The target is a TIGR03066 family protein from Gemmataceae: MSRLFSLSLLILSLSTAITLAQEKLDPKKLLGKWEPVDSKLTNLTLEFADKGKWTLTVEIMGKTEKAEGTYKLDGNKLEVTIAFAGQEQKEVLTVKKLTDTEFVTTDSKGKDEAFRRKK

The starting binder is a nanobody, numbered sequentially along its chain: QVQLVESGGSLVQPGGSLRLSCAASGRMSSNYTTGWFRQAPGKEREFVAAINWSGDKINYADSAKGRFTLSRDNTKNTVYLQMNSLKPDDTAVYYCAARHTITVLGLRLVSIYWGQGTQVTVSS

All structures and binding changes here are computed predictions, not measurements.

## Round 1

Do Tyr32→Trp, Val104→Glu and Arg108→Leu in the binder tighten or loosen binding? Tyr32, in CDR1, touches target Met61. In CDR3, Val104 meets target Leu44, Leu56 and Phe115, and Arg108 makes a backbone hydrogen bond to target Gln89.

Predicted binding loosens greatly, so the starting design remains the reference, the one to beat. No reliable pose emerges, plausibly because Glu104 brings a charge among hydrophobic side chains.

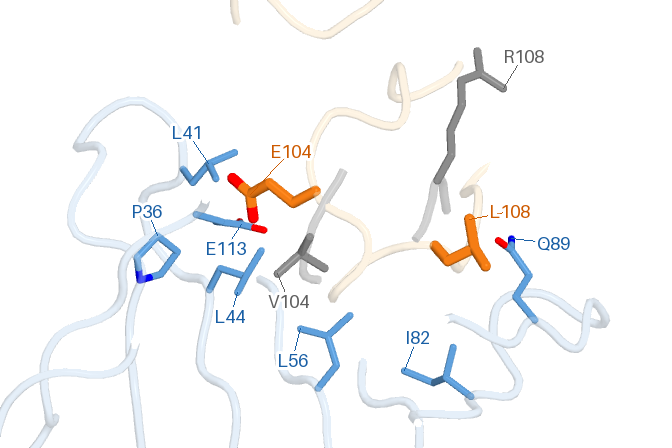
Val104→Glu and Arg108→Leu overlaid on the earlier pose, with old side chains gray, new ones orange, and target residues, including Leu44, Leu56 and Gln89, blue. Each close-up shows one of several predicted models, with close polar atoms joined by dashes; the text follows the consensus of the predictions, so the two can differ.

## Round 2

Do Val104→Phe and Leu107→Glu make the binder less effective? Val104 occupies its hydrophobic patch, while Leu107, also in CDR3, lies against target Trp54, Val80, Gln89, Lys90 and Glu91.

Yes, it is predicted to be far less effective, and both are dropped. The binder cannot be placed with confidence. Glu107 may be repelled by target Glu91, and Phe104 may be too bulky.

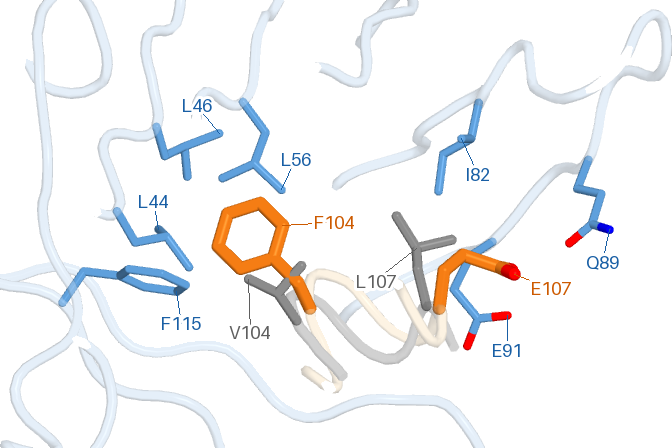
Leu107→Glu and Val104→Phe near target Leu44, Leu56, Glu91 and Phe115.

## Round 3

Does the binder gain or lose affinity with Val104→Ile and Ser111→Phe? Val104 contacts target Leu44, Leu56 and Phe115, whereas Ser111, in CDR3, only grazes target Ile60 and Phe84.

It gains predicted affinity and becomes the reference. Ile104 keeps the same partners, Phe111 rests against target Ile60, Glu65 and Phe84, and binder Tyr113 gains a hydrogen bond to that glutamate. Either larger side chain may help by burying more nonpolar surface.

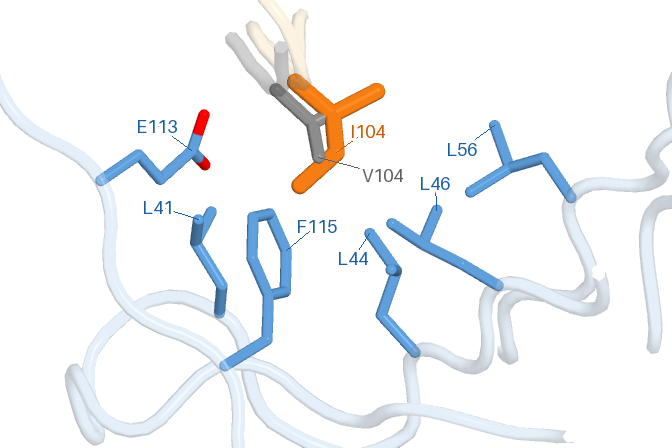
Val104→Ile among target Leu44, Leu46, Leu56 and Phe115.

## Round 4

Do Thr103→Gly, Phe111→Trp and Tyr113→Asp, all in CDR3, compromise recognition? Thr103 skims target Glu113, and Phe111 meets target Ile60, Glu65 and Phe84. Tyr113 covers target Ile60 and Met61 and hydrogen-bonds to Glu65.

Yes, modelled recognition suffers, and the reference stands. Gly103 remains peripheral, Trp111 loses target Glu65, and Asp113 only brushes target Lys63. Losing the tyrosine's packing and hydrogen bond is a likely cost.

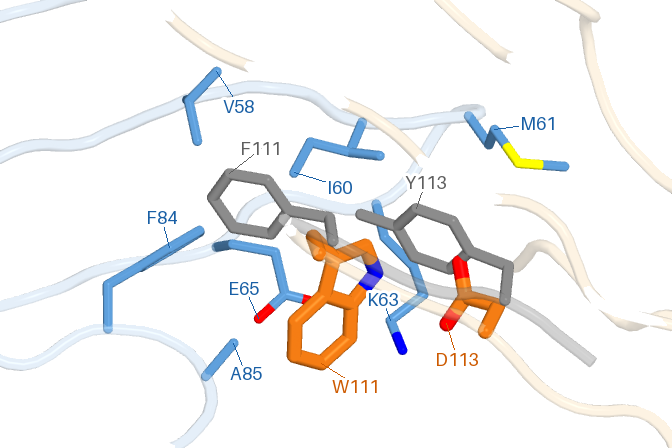
Phe111→Trp and Tyr113→Asp near target Ile60, Met61, Glu65 and Phe84.

## Round 5

Do Ile104→Asp, Leu109→Tyr and Tyr113→Phe make the nanobody bind better? Ile104 sits by target Leu44, Leu56 and Phe115, Leu109 (CDR3) by target Ile82 and Phe84, and Tyr113 by target Ile60, Met61 and Glu65.

No, it is predicted to bind far worse, and none is kept. No dependable pose is found. As in round 1, an acid at binder position 104 is a suspect, though neither round isolates it.

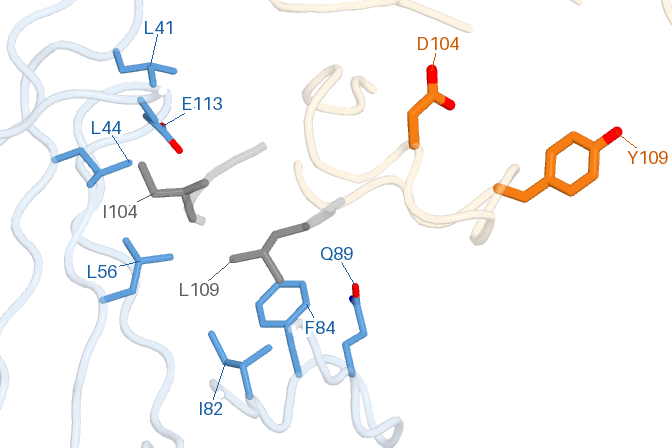
Ile104→Asp and Leu109→Tyr overlaid on the earlier pose, near target Leu44, Leu56, Ile82 and Phe84.

## Round 6

With Gly106→Gln and Arg108→Glu in CDR3, does the binder become less sticky? Gly106 hardly reaches target Glu91, Leu93, Asp107 and Glu113, and Arg108 has its backbone bond to target Gln89.

No, it is predicted to be about equally sticky, so the reference stays. Gln106 leans on target Glu91, Leu93 and Asp107, and Glu108 preserves the backbone bond. Losses elsewhere, including binder Leu109's contact with target Phe84, may offset the gains.

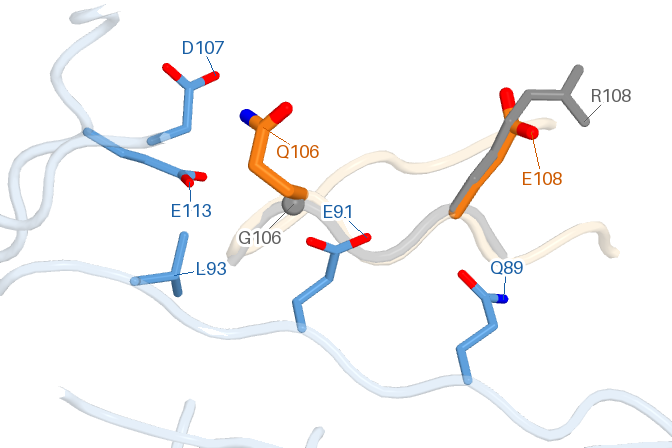
Gly106→Gln and Arg108→Glu beside target Gln89, Glu91, Leu93 and Asp107.

## Round 7

Is binding tightened or loosened by Leu107→Tyr and Tyr113→Leu? Leu107 nestles among target Trp54, Val80, Ile82 and residues 89–91, while Tyr113 contacts target Ile60, Met61 and Glu65.

Loosened, the prediction says, and neither is retained. Tyr107 hydrogen-bonds to the target backbone but loses target Trp54, and binder Arg108's backbone bond disappears. Leu113 keeps only target Met61. The new polar contacts apparently cannot repay these losses.

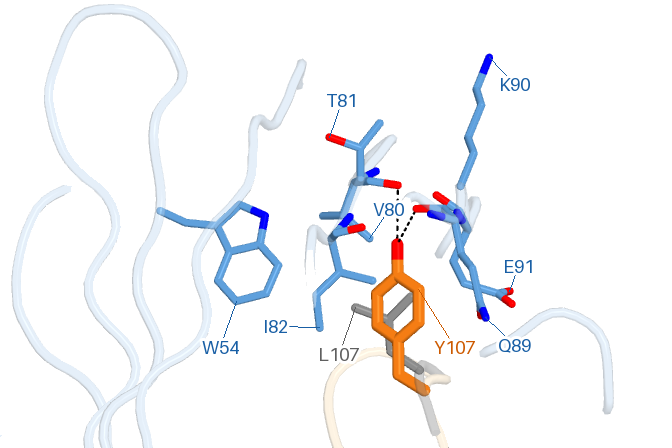
Leu107→Tyr among target Trp54, Val80, Ile82 and Gln89.

## Round 8

Does Leu107→Tyr paired with Tyr113→Phe render the binder less effective? Leu107 again starts beside target Trp54, Val80 and Ile82, and Tyr113 hydrogen-bonded to target Glu65.

Yes, computed binding is weaker, and the reference holds. Phe113 touches target Ile60, Met61 and Lys63 but lacks the hydrogen-bonding hydroxyl. Tyr107 again misses target Trp54, and binder Arg108 again loses its bond. Keeping a ring at 113 does not rescue the pair.

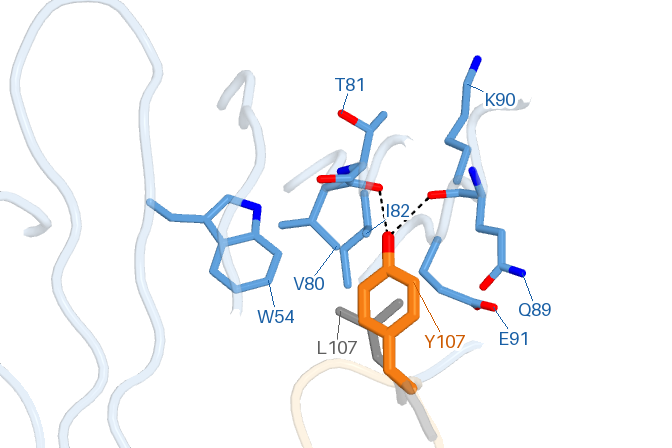
Leu107→Tyr with target Trp54, Val80, Gln89 and Glu91.

## Round 9

Is affinity gained or lost with Leu107→Asn and Leu109→Ser? Together these leucines cover a target surface that includes Trp54, Val80, Ile82 and Phe84.

Much predicted affinity is lost, and both leucines stay. Asn107 reaches only target Ile82, Ser109 makes no lasting contact, and neighbouring binder residues lose contacts too. Small polar side chains probably cover this greasy surface poorly.

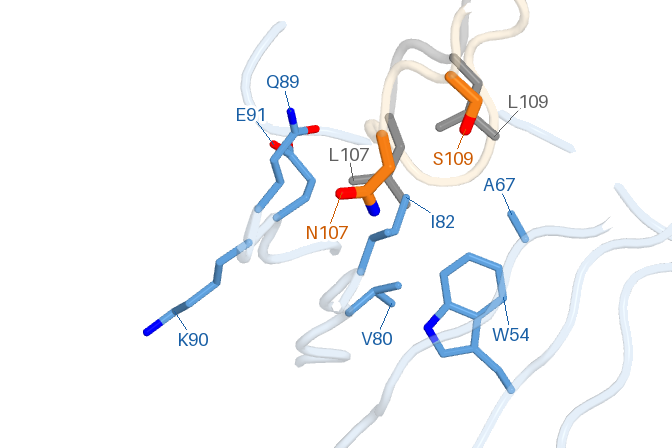
Leu107→Asn and Leu109→Ser near target Trp54, Val80 and Ile82.

## Round 10

Is recognition compromised by Gly106→Tyr and Tyr113→Leu? Gly106 sits lightly by target Glu91, Leu93 and Asp107, and Tyr113 engages target Ile60, Met61 and Glu65.

Yes, predicted recognition falls sharply, and both are discarded. Tyr106 presses against the glycine's neighbours and bonds to the backbone of target Lys111, while Leu113 again retains only target Met61. The drop exceeds that of round 7, hinting that Tyr106 carries its own cost, though its contacts do not show why.

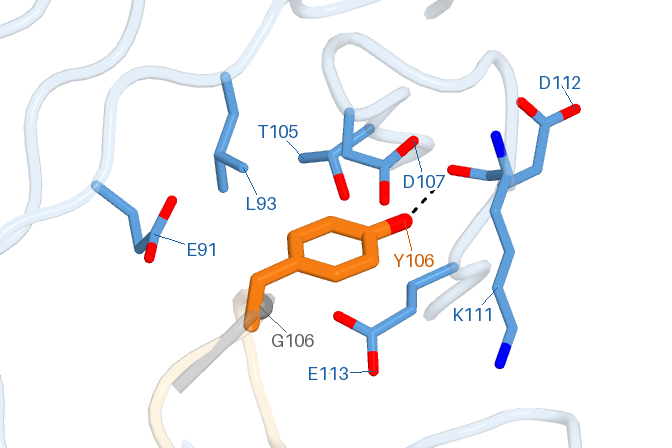
Gly106→Tyr beside target Glu91, Leu93, Asp107 and Lys111.

## Round 11

Do His100→Phe, Ile102→Leu and Thr103→Ile in CDR3 improve binding? His100 rests on target Ile60. Ile102 only skirts target Leu44, Leu56 and Val58, as Thr103 does target Glu113.

Yes, predicted binding goes up, making this the reference. Phe100 stays on target Ile60, Leu102 settles against target Leu44, and Ile103 remains marginal. A better hydrophobic match is plausible, but no single substitution can take the credit.

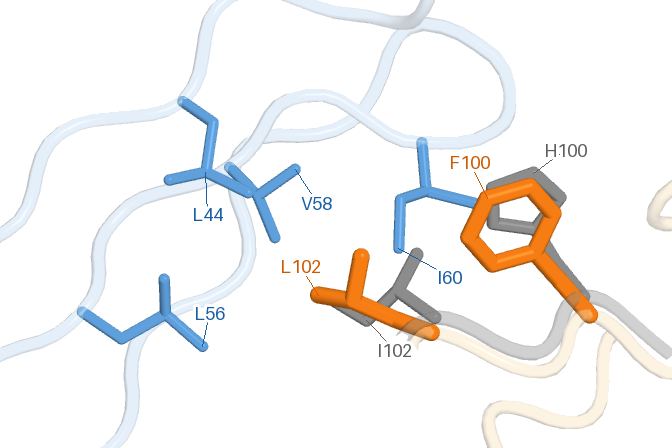
Ile102→Leu and His100→Phe near target Leu44, Leu56, Val58 and Ile60.

## Round 12

Do Phe100→Leu and Phe111→Met leave the binder less sticky? Both rings touch target Ile60, and Phe111 also meets target Glu65 and Phe84.

Yes, it is less sticky in the prediction, so both rings stay. Leu100 and Met111 still reach target Ile60, but Met111 loses target Glu65. Flat rings may cover this surface better than flexible aliphatic chains.

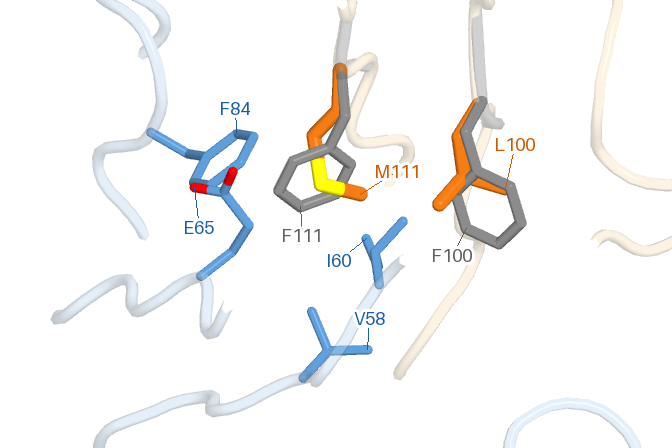
Phe111→Met and Phe100→Leu beside target Ile60, Glu65 and Phe84.

## Round 13

With Tyr32→Phe and Arg99→Lys, does binding tighten or loosen? Tyr32 now lies on target Ile60 and Met61, while Arg99, in CDR3, has no persistent target contact.

Modelled binding tightens, and this becomes the reference. Phe32 keeps the same partners and Lys99 stays off the target, so their contacts do not explain the gain. The binder framework may contribute: Gln3 now meets target Met61 and Lys63, and Ser25 bonds to the Met61 backbone, although binder Val2 lets go of Met61.

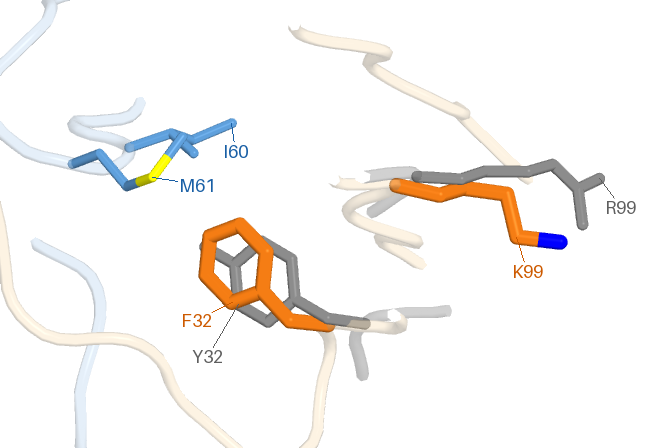
Tyr32→Phe and Arg99→Lys with target Ile60 and Met61.

## Round 14

Do Trp53→Tyr in CDR2 and Ile112→Glu in CDR3 make the binder less effective? Neither original residue consistently touches the target.

No, it is predicted to be about as effective, and the reference is unchanged. Both replacements also stay clear of the target, which probably explains why a charge is tolerated here.

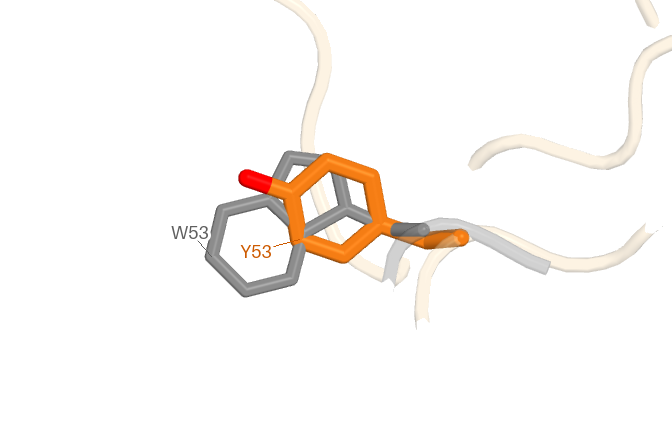
Trp53→Tyr, with no target residue close enough to draw.

## Round 15

Does affinity rise or fall with Trp53→Tyr and Asp56→Ser? Both CDR2 residues lie outside the interface.

Neither, as predicted affinity is roughly conserved, and the pair is not adopted. Tyr53 and Ser56 form no stable target contacts, suggesting that these positions matter little.

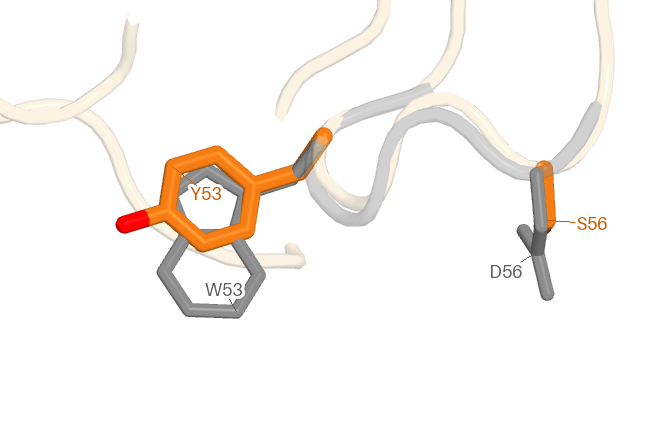
Trp53→Tyr and Asp56→Ser, with no target residue near enough to show.

## Round 16

Do Phe32→Gln and Gly106→Arg compromise recognition? Phe32 covers target Ile60 and Met61, and Gly106 just brushes target Glu91, Leu93 and Asp107.

Yes, predicted recognition declines, and the reference stands. Gln32 disengages, and binder Gln3 and Ser25 lose their contacts. Arg106 forms a salt bridge with target Asp107 but approaches the positive target Lys111. Lost packing, repulsion or both may outweigh the bridge.

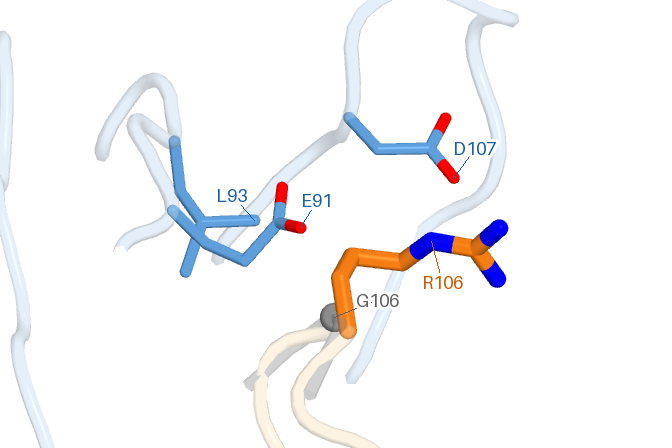
Gly106→Arg beside target Glu91, Leu93 and Asp107.

## What the predictions favor

The best design comes from round 13 and is predicted to bind far better than the start, with a confidently modelled interface. It carries Tyr32→Phe, Arg99→Lys, His100→Phe, Ile102→Leu, Thr103→Ile, Val104→Ile and Ser111→Phe.

Its sequence is: QVQLVESGGSLVQPGGSLRLSCAASGRMSSNFTTGWFRQAPGKEREFVAAINWSGDKINYADSAKGRFTLSRDNTKNTVYLQMNSLKPDDTAVYYCAAKFTLIILGLRLVFIYWGQGTQVTVSS

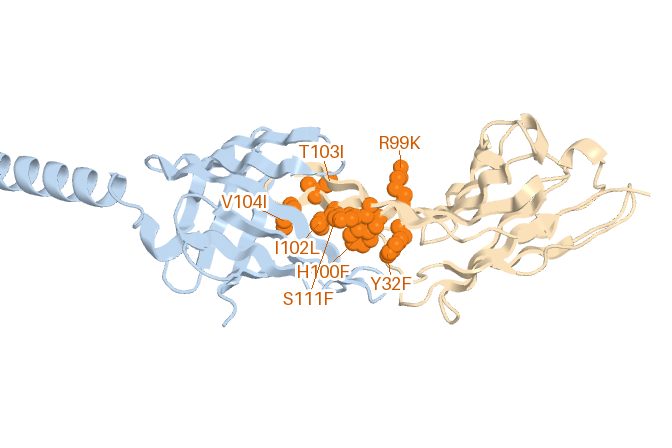
The final complex, with the target pale blue, the binder pale orange and the substituted side chains as orange spheres.

The predictions favor a hydrophobic CDR3 laid across the target's strands. Aliphatic residues suit its centre: Leu102 and Ile104 by target Leu44, Leu107 by target Trp54 and Val80, and Leu109 by target Ile82 and Phe84. Binder Leu105, never varied, sits among target Leu46, Trp54, Phe103 and Phe115. Position 108 supplies a backbone hydrogen bond with either Arg or Glu.

Around target Ile60 and Met61, the predictions favor aromatic rings: Phe at binder positions 32, 100 and 111, and Tyr at 113 for its bond to target Glu65.

They argue against acids at binder positions 104 and 107, small polar residues or tyrosine at 107 and 109, and replacing Tyr113. Enlarging Gly106 adds contacts without a predicted gain. Because substitutions always come in groups, each single-position preference remains an inference.